# Fitting a minibinder to a Nocardia DUF4254 protein

The surface this binder covers is part helix and part loop. One helix offers a hydrophobic patch, another displays a tyrosine and tryptophans, and a loop rich in methionine, proline and leucine runs beside several charged side chains. It belongs to a DUF4254 domain-containing protein from Nocardia, and the binder is a helical miniprotein of 92 residues.

Target sequence, possibly a single domain of the protein: MNNTCPDPYPLPGKDLLLAACRGMPMLDPTHPMLDAAAELAKVHETREVTATCDGVKLALRRMELIRVIDEWIAQVAPPPFPAATLHTETVGQIVDRLAQLTNQTFIALAHAPADLYQDSWARLWDLASGYQDLIDELHNRTRRLPSTFLDLW

Starting binder: DRREIIQKLWKRMFTLSEALISIASSSSGSSSVEKAYEIVVKAYYVLEKLLERYPKRIASGDDDDDVEELAELAERLLREAEEELEENRRRS

A model of the two together, with the target as the first chain:
Amino acid sequence: MNNTCPDPYPLPGKDLLLAACRGMPMLDPTHPMLDAAAELAKVHETREVTATCDGVKLALRRMELIRVIDEWIAQVAPPPFPAATLHTETVGQIVDRLAQLTNQTFIALAHAPADLYQDSWARLWDLASGYQDLIDELHNRTRRLPSTFLDLW
Amino acid sequence: DRREIIQKLWKRMFTLSEALISIASSSSGSSSVEKAYEIVVKAYYVLEKLLERYPKRIASGDDDDDVEELAELAERLLREAEEELEENRRRS
Repeated sequence: MNNTCPDPYPLPGKDLLLAACRGMPMLDPTHPMLDAAAELAKVHETREVTATCDGVKLALRRMELIRVIDEWIAQVAPPPFPAATLHTETVGQIVDRLAQLTNQTFIALAHAPADLYQDSWARLWDLASGYQDLIDELHNRTRRLPSTFLDLW
Repeated sequence: DRREIIQKLWKRMFTLSEALISIASSSSGSSSVEKAYEIVVKAYYVLEKLLERYPKRIASGDDDDDVEELAELAERLLREAEEELEENRRRS
């Protein structure tokens, strides 16, 4: 057997997450976090073209999608070691920022001077790389996530 | 200009991606859909490299044939995927 068994619940890497935020379709059974990321990206896209339309509804949907991601992460991430470093944001919050910045980078490609586009692209890539570092540390149990609002229930 | 071409290629890929999801939802296991999806995945990674290389070309000031070659490759791949999807529609 040439292949090793993968972890039962692998956290998606930055390449898959970026693809989801950018709208890349998945033909195989979808991953709950990637599905939520793709929908977050559409929420941010809608907010940009619907400046005054039902902003409360979009904000509520955005918060729900963040919650969906954080619930899934709570189910699959291994418990951290006691000495694990506390992270400042939840995974859902980071994915939300990735989705927003993905849309902003496409807007910059369309309308911004080239150096401002380069800055936007670099910021997106830095955030994606930080996400990758975070999931690696979650797998290694050396990072722990902050409490969410919904954890209080 | 080249920025406009990049934007059009990304939009074209998005449109194709939405069509593929719609077809996959209504008919599973189609070889044309799977073939088109594989081509779109290849186009996605070509376009991602183009997004990275475009701003670096401006910063370097060098004439970078890679940007032109990547754009041409992405266009060809997207055309191939669209032809597979069109062929699927004509058969269904």

Every structure and binding outcome here is a computed prediction, with no affinity measurement to back it. Each mutant is made from the current lead and compared with it, beginning with the starting binder. Replacements are always in the binder.

## The aromatic patches and the loop

What does P55Y do in the binder's third helix? It ranks far worse than the start. Proline rests against the target's Y117 and Q118, whereas tyrosine meets Q118 and W121, and binder E52 loses its own contact with that tryptophan. The large ring may fit poorly where a compact residue sat, disturbing its neighbours.

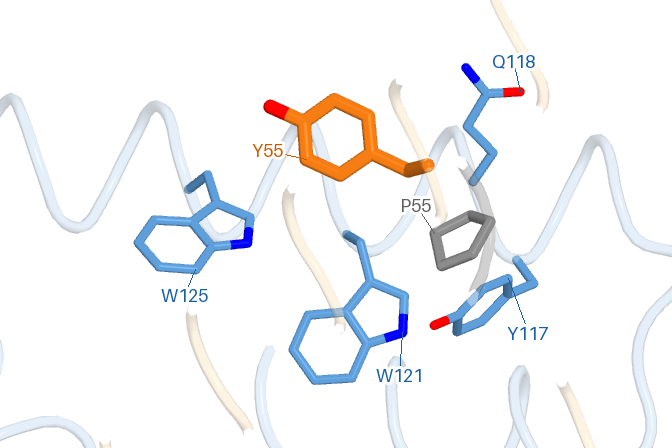
P55Y, with the old side chain in gray, the new one in orange, and target Y117, Q118, W121 and W125 in blue. Throughout, dashed lines are the polar contacts of just the one model drawn; some don't hold up in repeat predictions, and the text doesn't count them.

How does E34M fare in the second helix? Its ranking is about level, so the current lead stays. Glutamate and methionine both only graze target L27, which suggests that this position is too peripheral for a hydrophobic side chain to bury much surface.

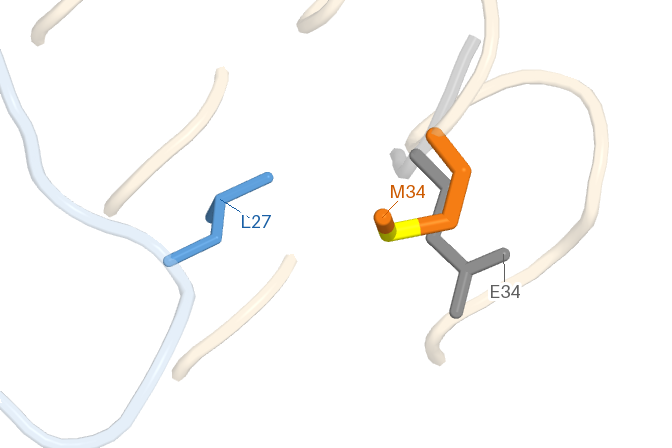
E34M beside target L27.

What comes of W10Y in the first helix? Predicted binding is essentially unchanged, and tryptophan stays. Tyrosine keeps the contact with target F106 but gives up the one with target R22, which also loses its hydrogen bond to binder Y44. The smaller aromatic ring seems sufficient here.

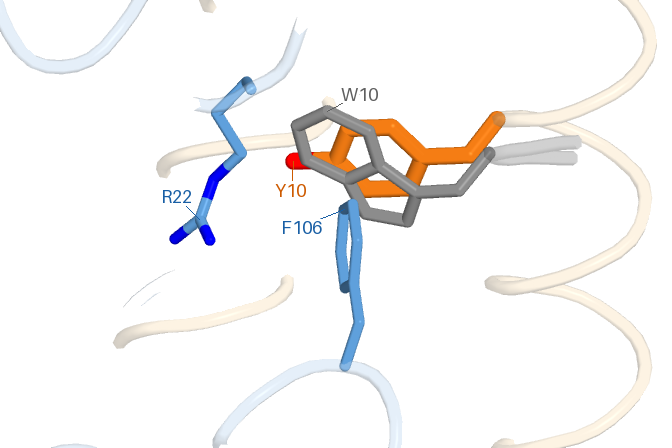
W10Y with target R22 and F106.

What happens when Y37R and L51F come together? The pair is predicted to weaken binding greatly. In the current lead, Y37 lies against P25 and L27 of the target loop and hydrogen-bonds to the P25 backbone, while the backbone of binder L51 bonds to target Y117. The mutant cannot be placed reliably on the target, so its contacts are unknown and neither replacement can be singled out.

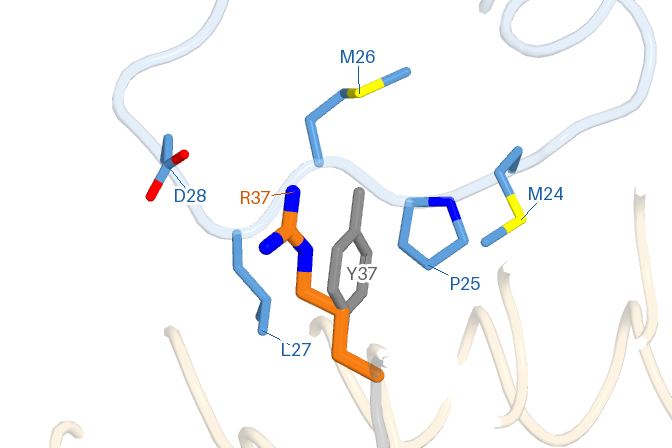
Y37R, laid onto the earlier design's pose, with target M24, P25, M26, L27 and D28.

## Along the first helix

What about Q7V with I21E? This mutant ranks better and becomes the current lead, carrying both replacements forward. Valine keeps glutamine's contacts with target L109 and A110 and adds F106, a sensible match of nonpolar side chain and hydrophobic patch. At position 21, isoleucine's contact with target P25 gives way to a glutamate that just brushes the loop and target K42. Elsewhere, binder Y45 gains contact with target M24. Valine offers the simpler explanation, but neither replacement is tested alone.

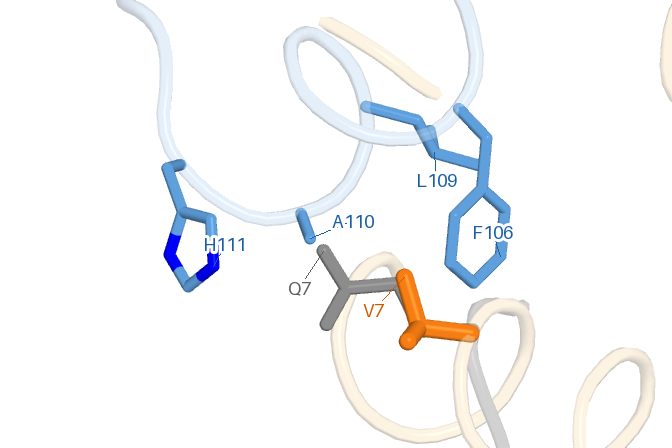
Q7V with target F106, L109, A110 and H111.

Where do E21L, Y45F, P55Q and A59G leave the design? It ranks about the same, and none is kept. L21 reaches target L27, F45 still meets target M24, and Q55 touches target W121, as proline does in the current lead. Glycine gives up alanine's contacts with target A114 and Y117 and only skims Q118. Gains and losses may cancel, but proline is evidently replaceable in this combination.

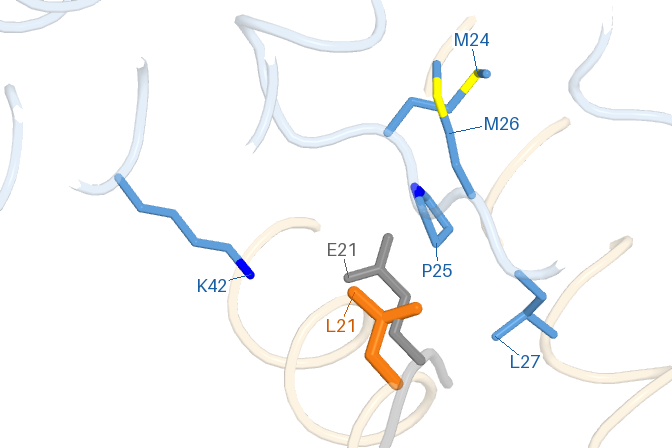
E21L near target M24, P25, M26, L27 and K42.

## The loop and the charges beside it

How does Y37L compare with the current lead? It is predicted to impair binding and is dropped. Tyrosine now spans target P25, M26 and L27, while leucine reaches only P25 and L27. A broad, flat ring probably covers this loop better than a shorter, branched side chain.

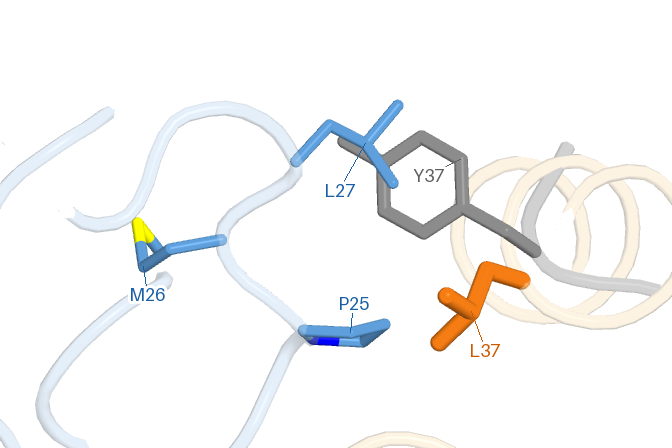
Y37L against target P25, M26 and L27.

What follows from E48H and K56Q? The mutant ranks far worse. Binder E48 forms a salt bridge with target R22, despite sitting near the target's negatively charged D15, and histidine makes just a hydrogen bond to that arginine. Q56 preserves lysine's contact with target Q118, but binder A59 loses touch with Q118, as does binder Y45 with target M24. Losing the charge pair is a plausible cause, though the replacements are not separated.

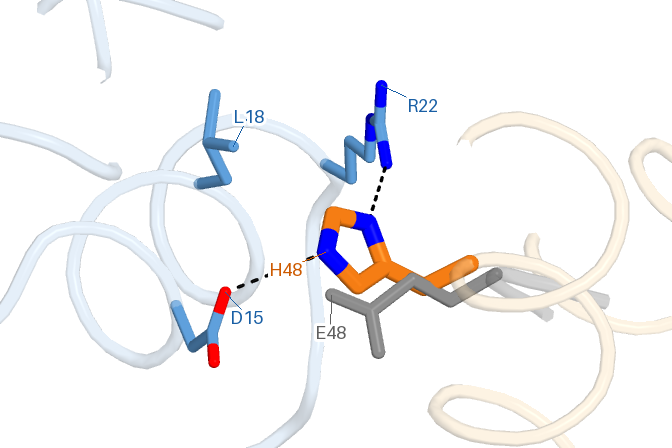
E48H with target D15, L18 and R22.

What is the effect of E18Y, Y44D, E52L and I58F? Together they are predicted to weaken binding sharply, and no dependable bound arrangement emerges. In the current lead, Y44 nestles against target A19, R22 and M24 and hydrogen-bonds to R22. Binder E52 pairs with the same arginine and lies against target W121 and W125, while binder E18 and I58 make only glancing contacts. The replacements at 44 and 52 have the most to disrupt, making them the likelier causes.

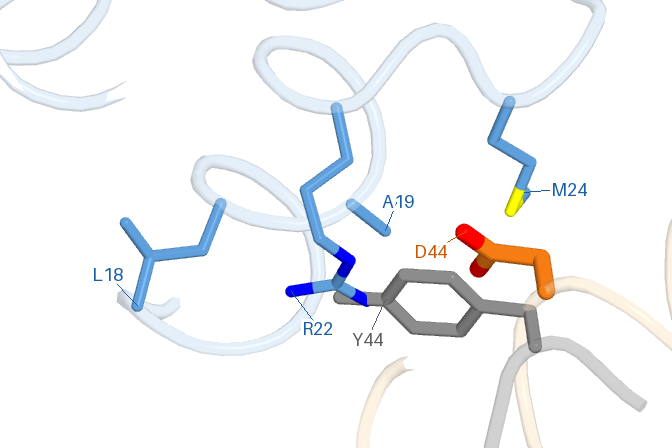
Y44D among target L18, A19, R22 and M24.

How does the binder respond to R3E, Y44M, P55N and K56E? It ranks far worse, with its position on the target left uncertain. Binder R3 donates hydrogen bonds to the backbone of target A108, L109 and A112, something a charged glutamate side chain cannot do. The mutant also removes the ring at 44 and changes the residues facing target W121 and Q118. Any of these could contribute.

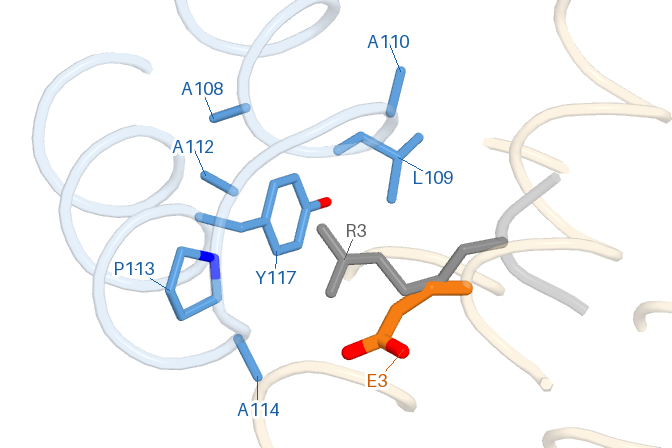
R3E near target A108, L109, A112 and their neighbours.

What does F14R change? It is predicted to strengthen binding, and the mutant takes over as the current lead. Phenylalanine touches only target G23, whereas arginine reaches target E45 and forms a salt bridge. Farther off, binder Y54 and P55 gain contact with target Y117, although binder E52 loses its bridge to target R22. The likely lesson is that a hydrophobic residue with little to cover can be worth trading for a long, charged one when an opposite charge lies within reach.

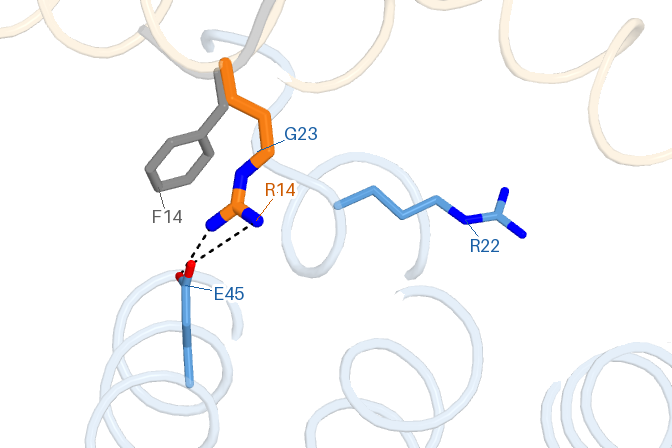
F14R with target R22, G23 and E45.

## The middle of the interface and its margins

How do E4K, A19E, Y44F and L50I fare as a set? They are predicted to improve binding, and all four enter the current lead. Positions 4, 19 and 50 make no lasting contact with the target before or after. Without the hydroxyl, F44 loses tyrosine's hydrogen bond to target R22. It also leaves target A19 and lies along R22, G23, M24 and P25.

Meanwhile, binder W10 gains a hydrogen bond to the backbone of target R22, and binder E48 loses its salt bridge to that residue, so that particular bridge appears dispensable. A closer fit to the loop may explain the gain, though indirect effects of the other replacements remain possible.

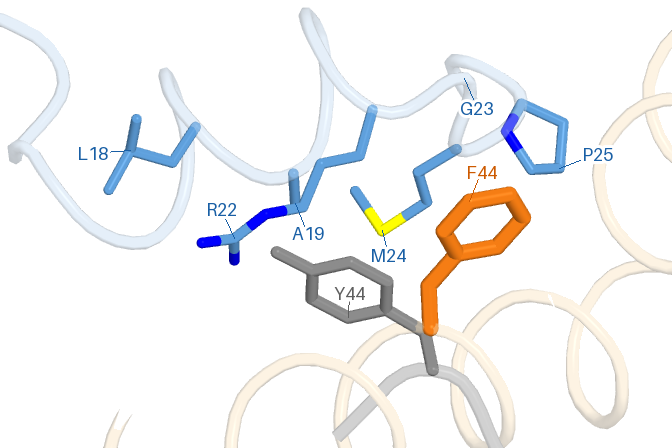
Y44F with target L18, A19, R22, G23, M24 and P25.

What results from R3Q, F44T, E52Q and S60V? This combination ranks far worse. Q3 keeps hydrogen bonds to the backbone of target L109 and A112 but not A108, and of the ring's partners the small T44 retains only target M24. Binder E52, which again bridges to target R22 in the current lead, becomes a neutral glutamine that merely grazes target W121 and W125. V60 loses serine's faint contact with target A114. Binder E48 recovers its bridge to target R22, apparently too little to offset these scattered losses.

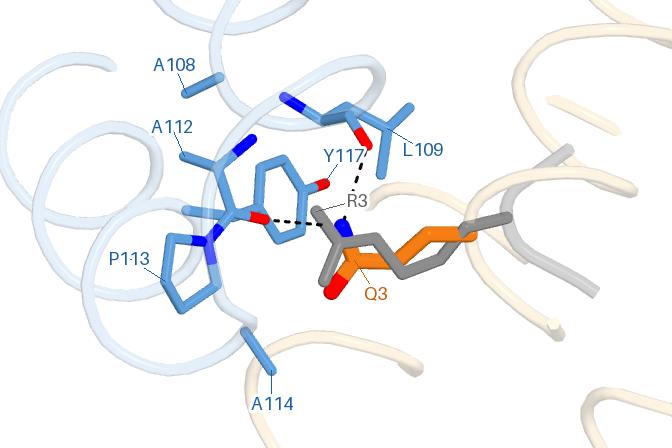
R3Q beside target A108, L109, A112, P113, A114 and Y117.

What do I5R and S26I do to the ranking? The mutant ranks worse and is set aside. Neither position engages the target consistently, with the old side chain or the new. Elsewhere, binder E52 loses its salt bridge and contacts around target Y117 reshuffle, but the contacts give no clear explanation.

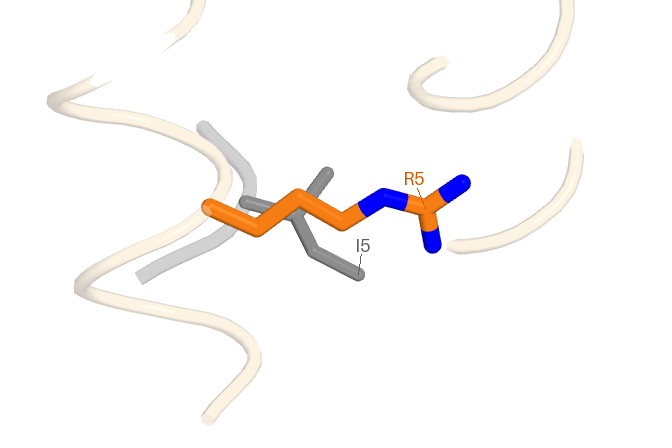
I5R, with no target residue near enough to be drawn.

And what of R3M? This replacement is predicted to weaken binding, so arginine stays. Methionine still leans on target L109, but the hydrogen bonds to the backbone of target A108, L109 and A112 disappear, as do the salt bridges made by binder E21 and E52. Methionine resembles arginine's long stem without its polar tip, which suggests that the tip matters here.

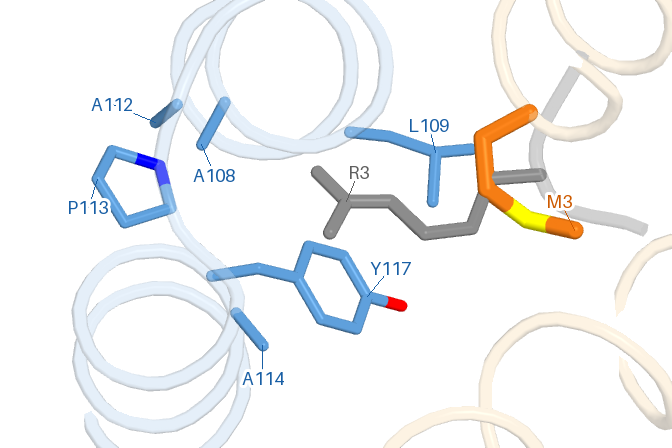
R3M with target A108, L109, A112, P113, A114 and Y117.

Where does a mutant with K11V, R14Y, F44I and E52L land? It ranks far worse, and its modelled complex is too uncertain to read. In the current lead, K11 and R14 both touch target F106, and F44 lines the loop. The replacements remove that ring along with the charges that pair with target E45 and R22, so the cost cannot be assigned to one position.

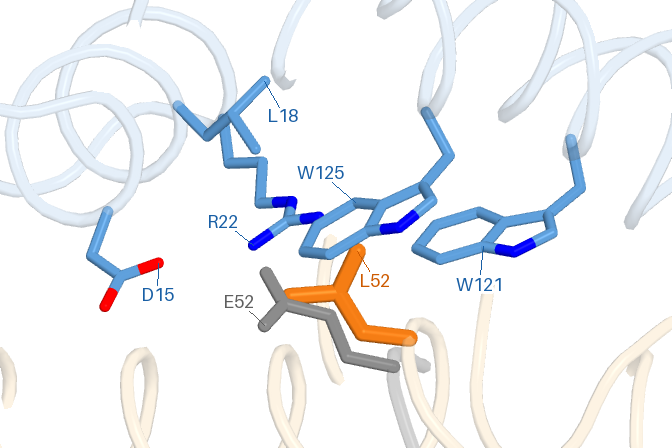
E52L, laid onto the earlier design's pose, with target D15, L18, R22, W121 and W125.

What happens with V7A, R14E, Y37I and E48K? They are predicted to impair binding severely, and no trustworthy placement is found. Alanine shortens the valine that meets target F106, L109 and A110, and isoleucine removes the ring over target P25 and L27. E14 puts a negative charge where arginine paired with target E45. K48 might suit the nearby target D15 better than glutamate does, but any such benefit is hidden in this combination.

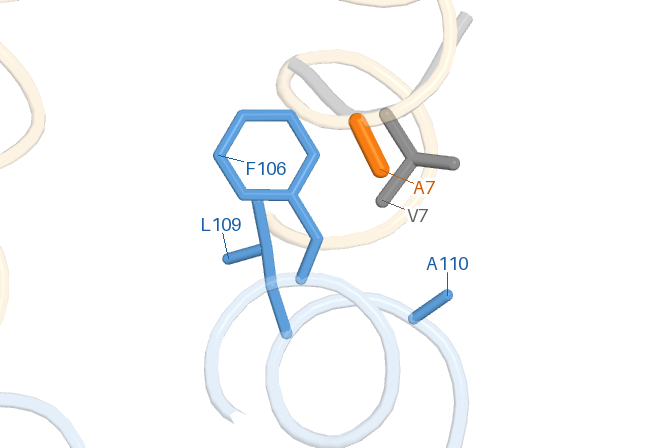
V7A facing target F106, L109 and A110.

## The whole interface

The best design overall carries Q7V and I21E, then F14R, then E4K, A19E, Y44F and L50I. It ranks far better than the starting binder, and its interface is predicted with confidence.

Final binder: DRRKIIVKLWKRMRTLSEELESIASSSSGSSSVEKAYEIVVKAFYVLEKILERYPKRIASGDDDDDVEELAELAERLLREAEEELEENRRRS

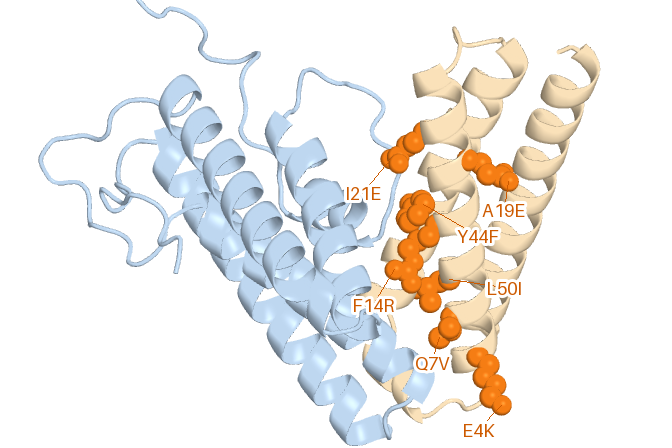
The final complex, with the target in pale blue, the binder in pale orange and side chains that differ from the start as orange spheres.

On the binder's first helix, the predictions favor arginine at 3, to hydrogen-bond with the target backbone around L109, and arginine at 14, to pair with target E45. Single replacements support both. Between them, valine at 7 and an aromatic ring at 10, either tryptophan or tyrosine, cover the patch around target F106. Binder E21 ends up paired with target K42, though its own contribution is unclear.

On the second helix, the predictions favor aromatic rings against the target loop: tyrosine at 37 and, on evidence from combined replacements only, phenylalanine at 44. They also appear to favor an acidic partner for target R22, supplied by glutamate at 48 or 52. In the third helix, a compact proline at 55 suits the surface near target W121.

The changes to avoid, by these predictions, are a bulky tyrosine at 55, a side chain at 3 that cannot donate hydrogen bonds, and loss of the ring at 37. With less certainty, the same goes for removing the ring at 44 or the charges that complement target E45 and R22.